Mutating a minibinder against an archaeal exosome protein

The target is an exosome protein from Archaea, or possibly one domain of it: MDVKKIGSVFTSAEIELIVHATESLDKLIDALGSTLGVRSSILTREVLTGHHGNEIILLKGGVVGDDARNLADRLMGSLSSEDILRIYRDFDLYTDNRSSFYIRISKQEMVKGRIRLSQSDAVRIRLRLAKRMHKASLEALRSALVG

The starting design is a 94-residue minibinder: GRTFELEKGITLTVTKKDGKLTLIIEVPEKYLDDEKFLKKKVKKALKIVKEKGLYKPFINNPDDIRIFVKSPKGFVIYVDINPGGELIFDYEIQ

A model of the two together, with the target as the first chain:
């Protein structure tokens, strides 16, 4: 399984991120489209009042089927070799060893057109595996990272 | 959602939304700037959620959880858990 074609094992994807008052919502929405193929029409917003009274937005969305496969393929195909190797080495940190694979990417790098792993202030992405084949799919996924 | 009293005047509300658990920890306004205090309450909340069998399927990864600290006036602090397990309080606009 090619890393750029890895999306076949996933049936759904969820994304979410916090948009701070100092950040451009439009730039983040545009970047989600240009990097991951996420259409603005699937995104929803929850407006919150932040600690200093400033507006913050929980931006979230989910896709299934072909849209989820496309997101997964674009995500995994865009990560650097260094980030892919990091995922391979620490694979248990990126999965619940059941049905889900979890990736955090940098909001700031994404706005610049790059997909890079991030530990915080990130776009949180959850990819869900086919129900009946999740164990075999996780093993195939890990193997594909280095193939 | 389910509501738990963590201690007098401090509550934890847990709801399931978007395939994730949302934890809302409501604290008195005077504690919103006391990160040490808030960190202890978030850790206590996470311990309770972990110990409840009903929620264990939703807590296999930090990204299965959303955490907000909230005041009675409705002010919110987003709390992130990085992959190393560290709590990071997003006070917005630093």
């Amino acid at each position: 399984m090619d890393v750029k074609k890895i999306g076949s094992v996933f049936t759904s994807a969820e994304i979410e991120l916090i948009v701070h008052a100092t950040e451009s919502l439009d730039k983040l929405i545009d970047a989600l489209g240009s990097t991951l193929g996420v259409r603005s029409s699937i995104l929803t917003r929850e407006v919150l009042t932040g600690h200093h009274g400033n507006e913050i937005i929980l931006l979230k969305g989910g896709v299934v089927g072909d849209d989820a496969r496309n997101l997964a393929d674009r995500l995994m195909g865009s990560l650097s070799s260094e980030d892919i190797l990091r995922i391979y080495r620490d694979f248990d940190l990126y999965t619940d060893n059941r049905s889900s694979f979890y990736i955090r990417i940098s909001k700031q790098e994404m706005v610049k057109g790059r997909i890079r792993l991030s530990q915080s202030d990130a776009v949180r992405i959850r990819l869900r595996l086919a129900k009946r084949m999740h164990k075999a799919s996780l093993e195939a996924l890990r193997s594909a990272l280095v193939g | 959602g389910r509501t738990f009293e963590l201690e007098k005047g401090i509550t934890l509300t847990v709801t399931k939304k978007d395939g994730k658990l949302t934890l809302i920890i409501e604290v008195p306004e005077k504690y919103l700037d006391d990160e040490k205090f808030l960190k202890k309450k978030v850790k206590k909340a996470l311990k309770i959620v972990k110990e409840k069998g009903l929620y264990k399927p939703f807590i296999n990864n930090p990204d299965d959880i959303r955490i907000f600290v909230k005041s009675p006036k409705g002010f919110v602090i987003y709390v992130d858990i990085n992959p190393g397990g560290e709590l990071i309080f997003d006070y917005e606009i630093q």

The site lies mostly on the target's strands. It includes a basic patch (R104, R124, R126) beside Y102, a nonpolar stretch (I18, L48, I56, L58) flanked by E16 and K60, and a loop carrying H51 and H52. The starting binder faces the basic patch with D63, D64 and D80, while its V76 makes backbone hydrogen bonds with target T49 and H51.

All structures and binding changes here come from computer predictions, not measurements. Mutations always refer to the binder, and each mutant is compared with the baseline, the best design so far.

1. R66Q, in strand 4, is predicted to be deleterious. The arginine forms a salt bridge with target E16 and packs against target L58, whereas glutamine only hydrogen-bonds to E16. Binder K17 and D18 also lose their salt bridges to target E46 and K60, so the cost may come from loosening this whole charged edge.

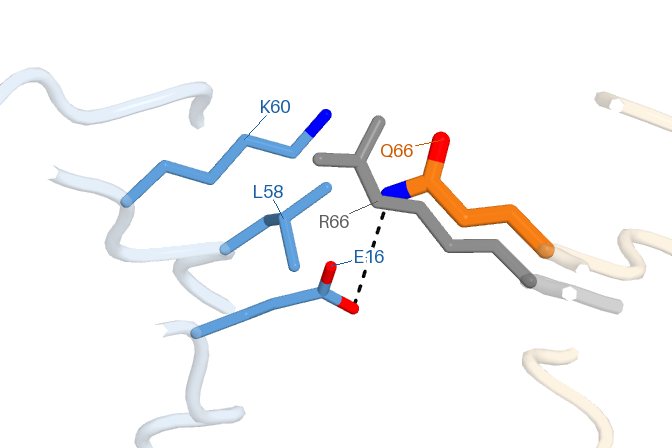
R66Q near target E16, L58 and K60, with the old side chain in gray, the new one in orange and target residues in blue. Only one of the repeated predictions is pictured each time, with dashes for its possible hydrogen bonds; the text goes by what most predictions agree on, which may be fewer bonds.

2. D63N, F68M and D80Q together have a strongly negative predicted effect. In the baseline, both aspartates form salt bridges with target R104 and R124, and F68 rests on target L48. The mutant cannot be placed on the target with confidence, so its contacts are unknown. Removing both charges opposite the basic patch is a plausible cause, but F68M could contribute.

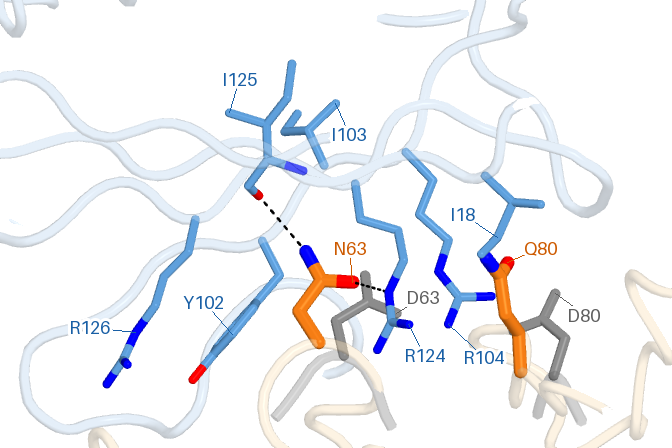
D63N and D80Q with target Y102, R104, R124 and R126.

3. P62V, in a loop, is predicted to be neutral. Proline and valine alike only graze target R104 and R124, so little seems to depend on this side chain. Binder N82 gains a contact with target Q119, but the starting design remains the baseline.

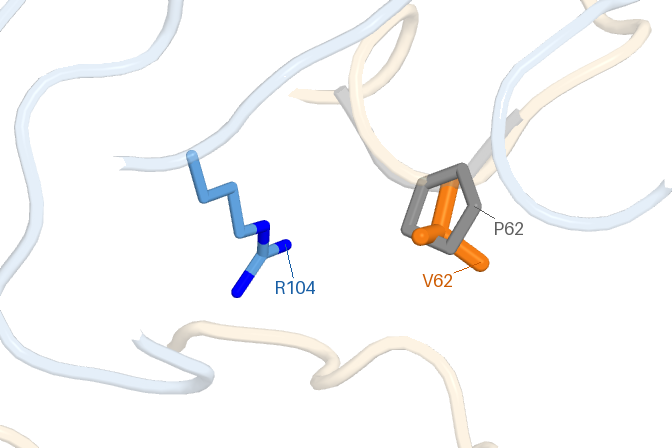
P62V beside target R104.

4. For D80E, in strand 5, the predicted effect is negligible. The longer side chain gives up the salt bridges to target R104 and R124, instead lying against target S120 and hydrogen-bonding to the backbone of D121. The new contacts may offset the old, and binder D63 still supplies a negative charge nearby. D80 stays.

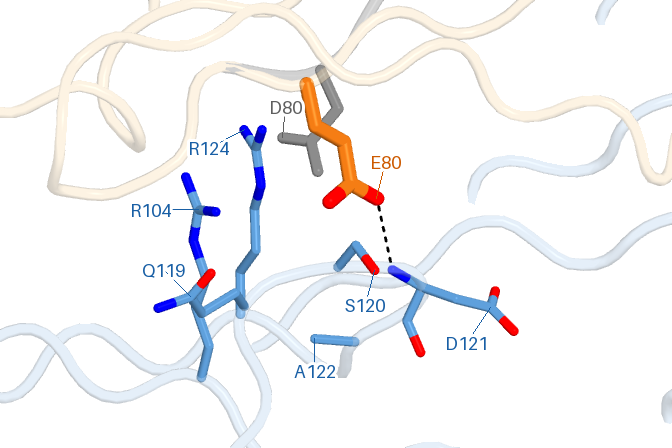
D80E among target R104, S120, D121 and R124.

5. L32N, in a loop, is predicted to be deleterious. Leucine packs against target H51 and hydrogen-bonds to it through the backbone, while asparagine makes no lasting contact. The binder shifts, and among other changes its D33 loses a hydrogen bond to H51. A short polar side chain is probably a poor cover for the histidine ring.

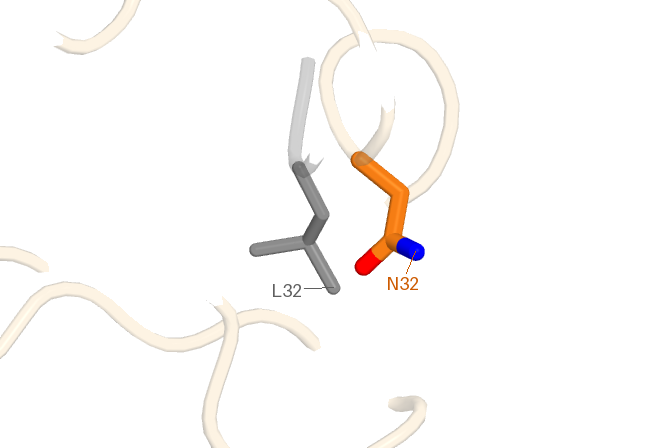
L32N, with the old binder laid onto the new pose and no target residue close enough to draw.

6. With N61H, in a loop, the predicted effect is positive, and this mutant becomes the baseline. Both residues hydrogen-bond to the backbone of target L93 and pack against target Y102, so the contacts alone do not explain the gain. Perhaps a ring fits the tyrosine more closely than an amide does.

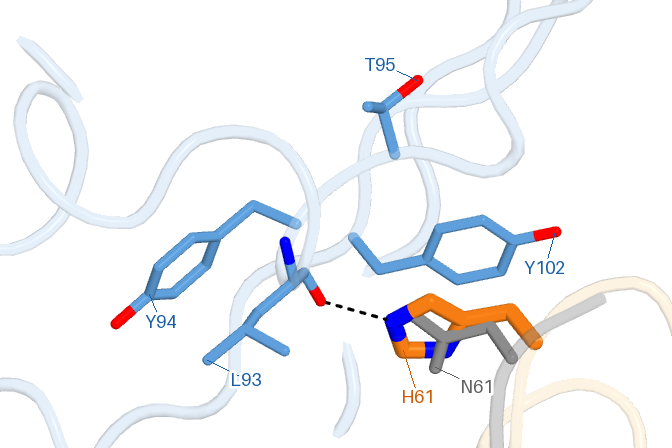
N61H with target L93, Y94, T95 and Y102.

7. E92G, in a loop near the C-terminus, comes out neutral in the prediction and is not kept. The glutamate's packing and hydrogen bond with target H20 disappear. In exchange, the glycine backbone bonds to target A21 and N54, and the backbone of binder Y91 also reaches N54. Main-chain contacts apparently compensate for the missing side chain.

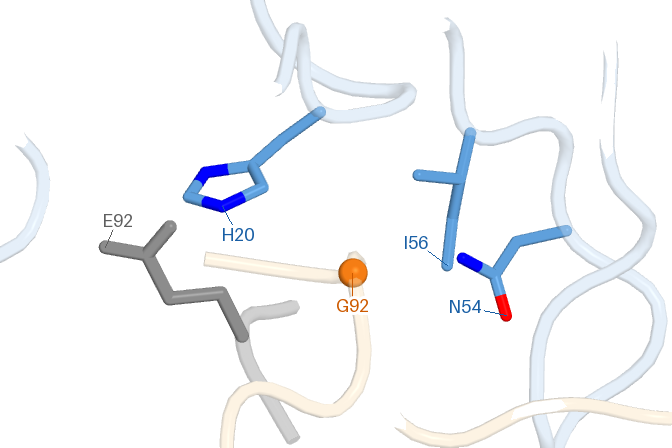
E92G near target H20, N54 and I56, with the old binder laid onto the new pose.

8. K20R, F75R and E92K are jointly predicted to be neutral, leaving the baseline unchanged. In strand 3, R20 preserves the salt bridge to target E16 and adds packing on target R126, though that brings like charges together. In strand 5, R75 loses the phenylalanine's contact with target G53 and only brushes H51. K92 lets go of target H20. Either these changes matter little or they cancel.

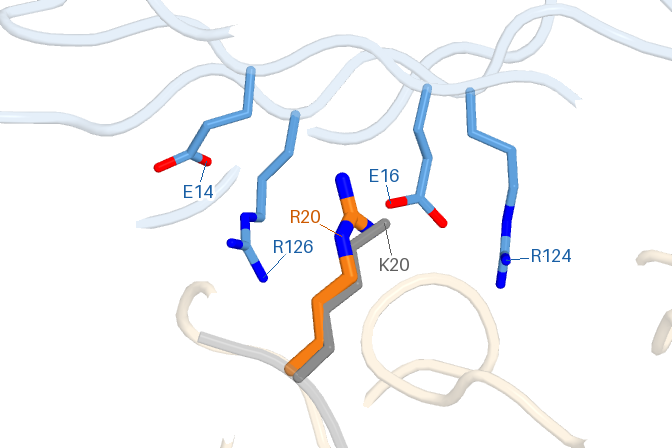
K20R with target E14, E16, R124 and R126.

9. The predicted effect of D64R, V76L and I77Q is negative. At loop position 64, arginine still packs on target Y102 but loses the hydrogen bond to it, and a salt bridge with target R126 becomes a meeting of positive charges. In strand 5, L76 gains packing on target L48 and I56, while position 77 has no stable contact before or after. The charge reversal is the likeliest culprit, though it is not tested alone.

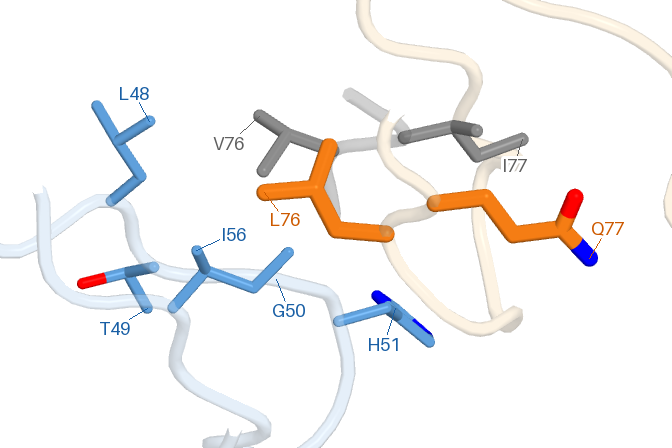
V76L and I77Q with target L48, T49, G50, H51 and I56.

10. N60R, F75H and N82T are predicted to be beneficial, and all three enter the baseline. Binder R60 reaches from its loop to pack on target D96 and R98, which asparagine hardly meets, despite sharing R98's charge. H75 lies against target T49 and G50 instead of G53. Position 82 stays at the fringe of target R104 and Q119. Meanwhile, binder E92 trades packing on target H20 for contact with G50 and hydrogen bonds to the backbone of H51 and H52. A closer grip on that loop may help, but no single mutation can be credited.

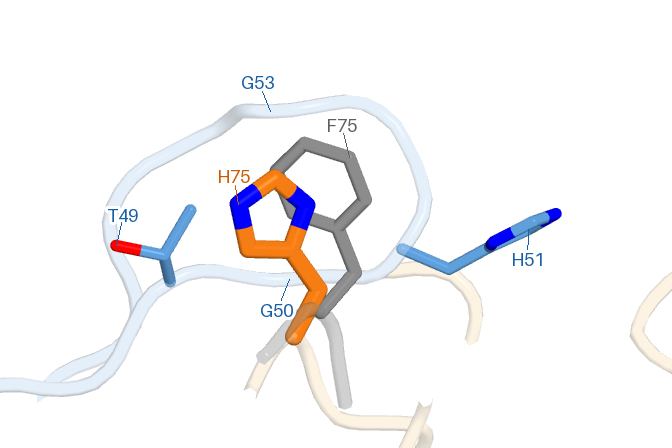
F75H with target T49, G50, H51 and G53.

11. L32M is predicted to be neutral and is not adopted. Methionine packs against target H51 as leucine does, although binder Y91 loses touch with that histidine. Taken with L32N, this suggests that the position needs a sizeable nonpolar side chain, with some freedom in shape.

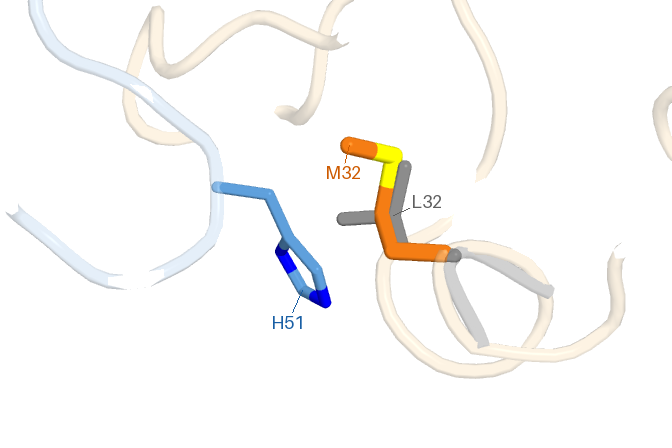
L32M beside target H51.

12. L21A, F58A and R66T have no appreciable predicted effect, so the baseline stands. Binder positions 21 (strand 3) and 58 (helix 2) make no steady contact with the target in either form. T66 gives up the salt bridge with target E16 and the packing on target L58, but hydrogen-bonds to both E16 and R124. Arginine is therefore replaceable in this combination. The added bond to R124 might explain the contrast with R66Q, although binder Y78 loses its own bond to that residue.

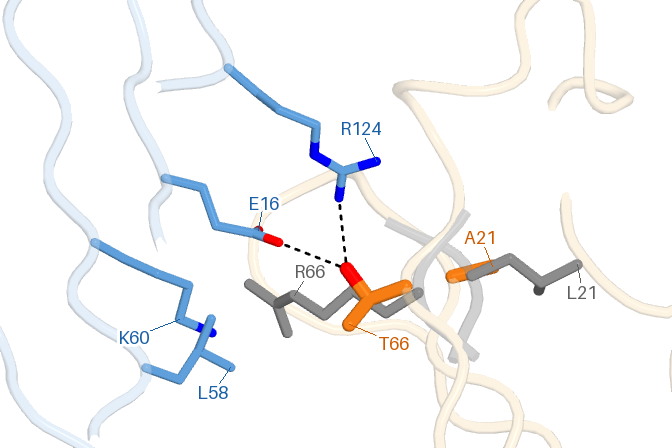
R66T and L21A with target E16, L58, K60 and R124.

13. V49A, in helix 1, is neutral according to the prediction, and valine stays. Neither side chain engages the target. Binder D90 no longer sits close to the like-charged target D121, with no evident benefit.

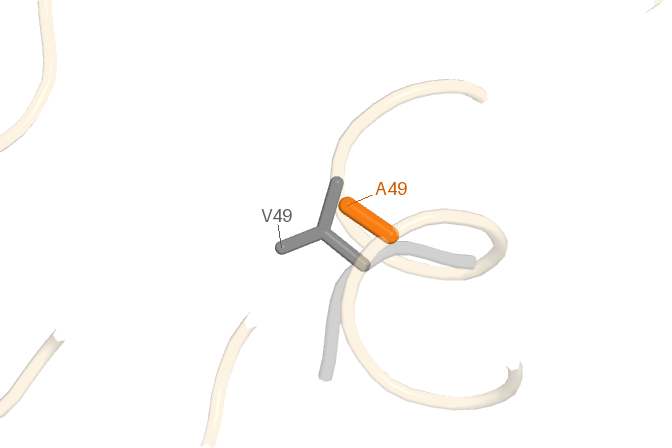
V49A, with no target residue close enough to draw.

14. G53P, D64N and G84R have a positive predicted effect and are carried forward. Binder position 53, in helix 2, stays off the interface. N64 keeps the packing and hydrogen bond with target Y102 and replaces the salt bridge to target R126 with a hydrogen bond, so a negative charge appears dispensable here. Where a loop glycine made no contact, R84 forms a salt bridge with target D90 and packs on target L93. This new reach onto the target's helix is an appealing explanation, but the three mutations are not separated.

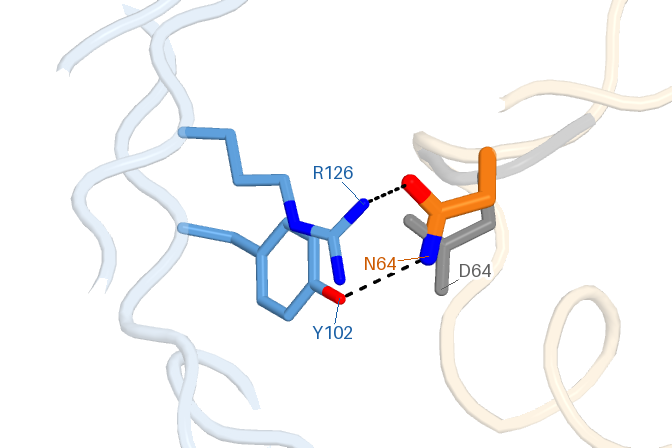
D64N with target Y102 and R126.

15. R60N, T82N and E92P are predicted to be deleterious. The first two restore starting residues: N60 loses the packing on target R98, and position 82 remains marginal. Proline at 92 still touches target H52 and N54, but loses the packing on G50 and I56 and the hydrogen bonds to N54 and the backbone of H51 and H52. Binder R84 and I93 also slip off target L93 and H52, respectively. Position 92 may matter more now that it grips this loop, or proline may restrict the backbone, but the reversions could share the blame.

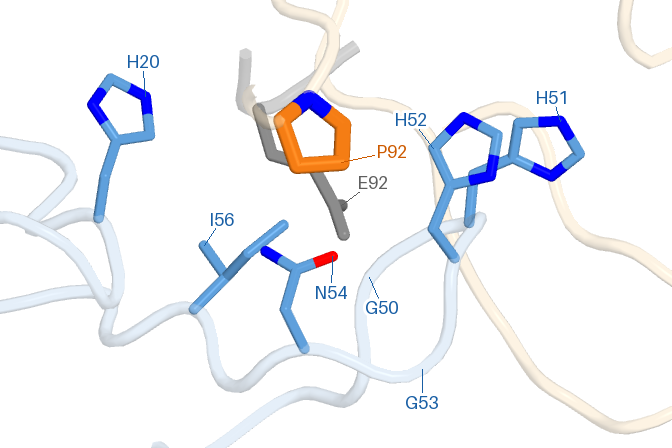
E92P with target H20, H51, H52, N54 and I56.

16. For K20S, the prediction is neutral, and lysine is retained. Serine loses the salt bridge and packing with target E16 and only skims target R126. Binder K17 and D18 lose their salt bridges too, while the backbone of binder G19 gains a hydrogen bond to R126. Relief from the lysine's closeness to target R124 may balance the losses. The K17 and D18 bridges also vanish with R66Q, so their loss alone seems insufficient to explain that result.

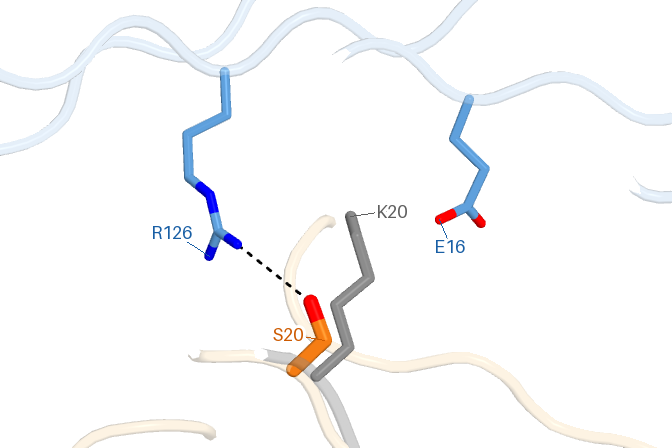
K20S near target E16 and R126.

17. P83N, in a loop, is predicted to be neutral and is not kept. Proline packs on target R104 and Q119. Asparagine packs on target L93 and Q119 and bonds to Q119 through its backbone, while binder T82 and I88 gain contacts with target Q119 and S120. The extra contacts bring no clear advantage, perhaps because proline's rigidity is lost.

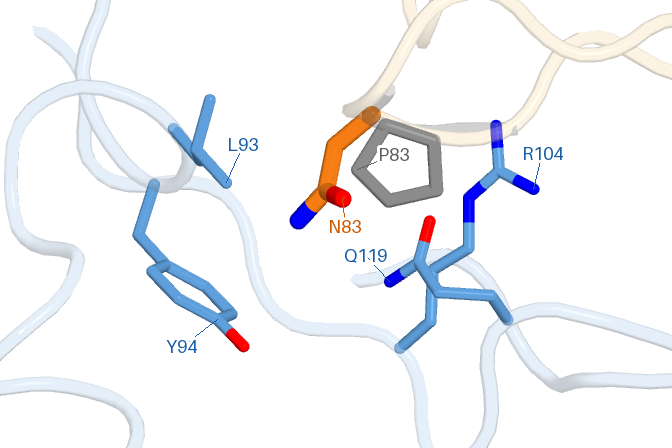
P83N with target L93, Y94, R104 and Q119.

The best design is the baseline established by mutant 14, carrying G53P, N60R, N61H, D64N, F75H, N82T and G84R. It is predicted to be a large improvement on the start, with a confidently modelled interface. Its sequence is: GRTFELEKGITLTVTKKDGKLTLIIEVPEKYLDDEKFLKKKVKKALKIVKEKPLYKPFIRHPDNIRIFVKSPKGHVIYVDITPRGELIFDYEIQ

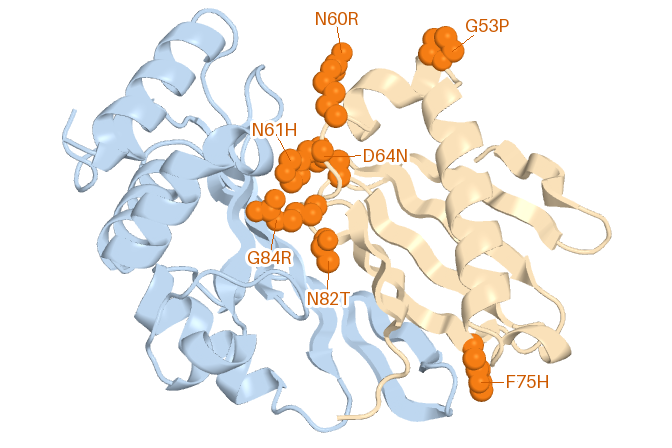
The final complex, with the target in pale blue, the binder in pale orange and side chains that differ from the start as orange spheres.

The predictions favor a binder that meets target R104 and R124 with acidic side chains at 63 and 80. Beside target Y102, they favor histidine over asparagine at binder position 61 and a hydrogen-bonding residue such as asparagine or aspartate at 64. At the target's H51 loop, they favor leucine or methionine at binder position 32, and every baseline keeps F68 against target L48. Opposite target E16, arginine at 66 does better than glutamine, though threonine is tolerated in one combination. Binder R60, H75 and R84 widen the interface, but their support comes only from combined mutants, as does the case for keeping E92 against the H51 loop. Binder positions 20, 62 and 83 accept the substitutions tried.

The predictions argue against a short polar residue at binder position 32. With less certainty about the individual causes, they also disfavor removing both acids at 63 and 80, placing a positive charge at 64 next to target R126, and putting proline at 92.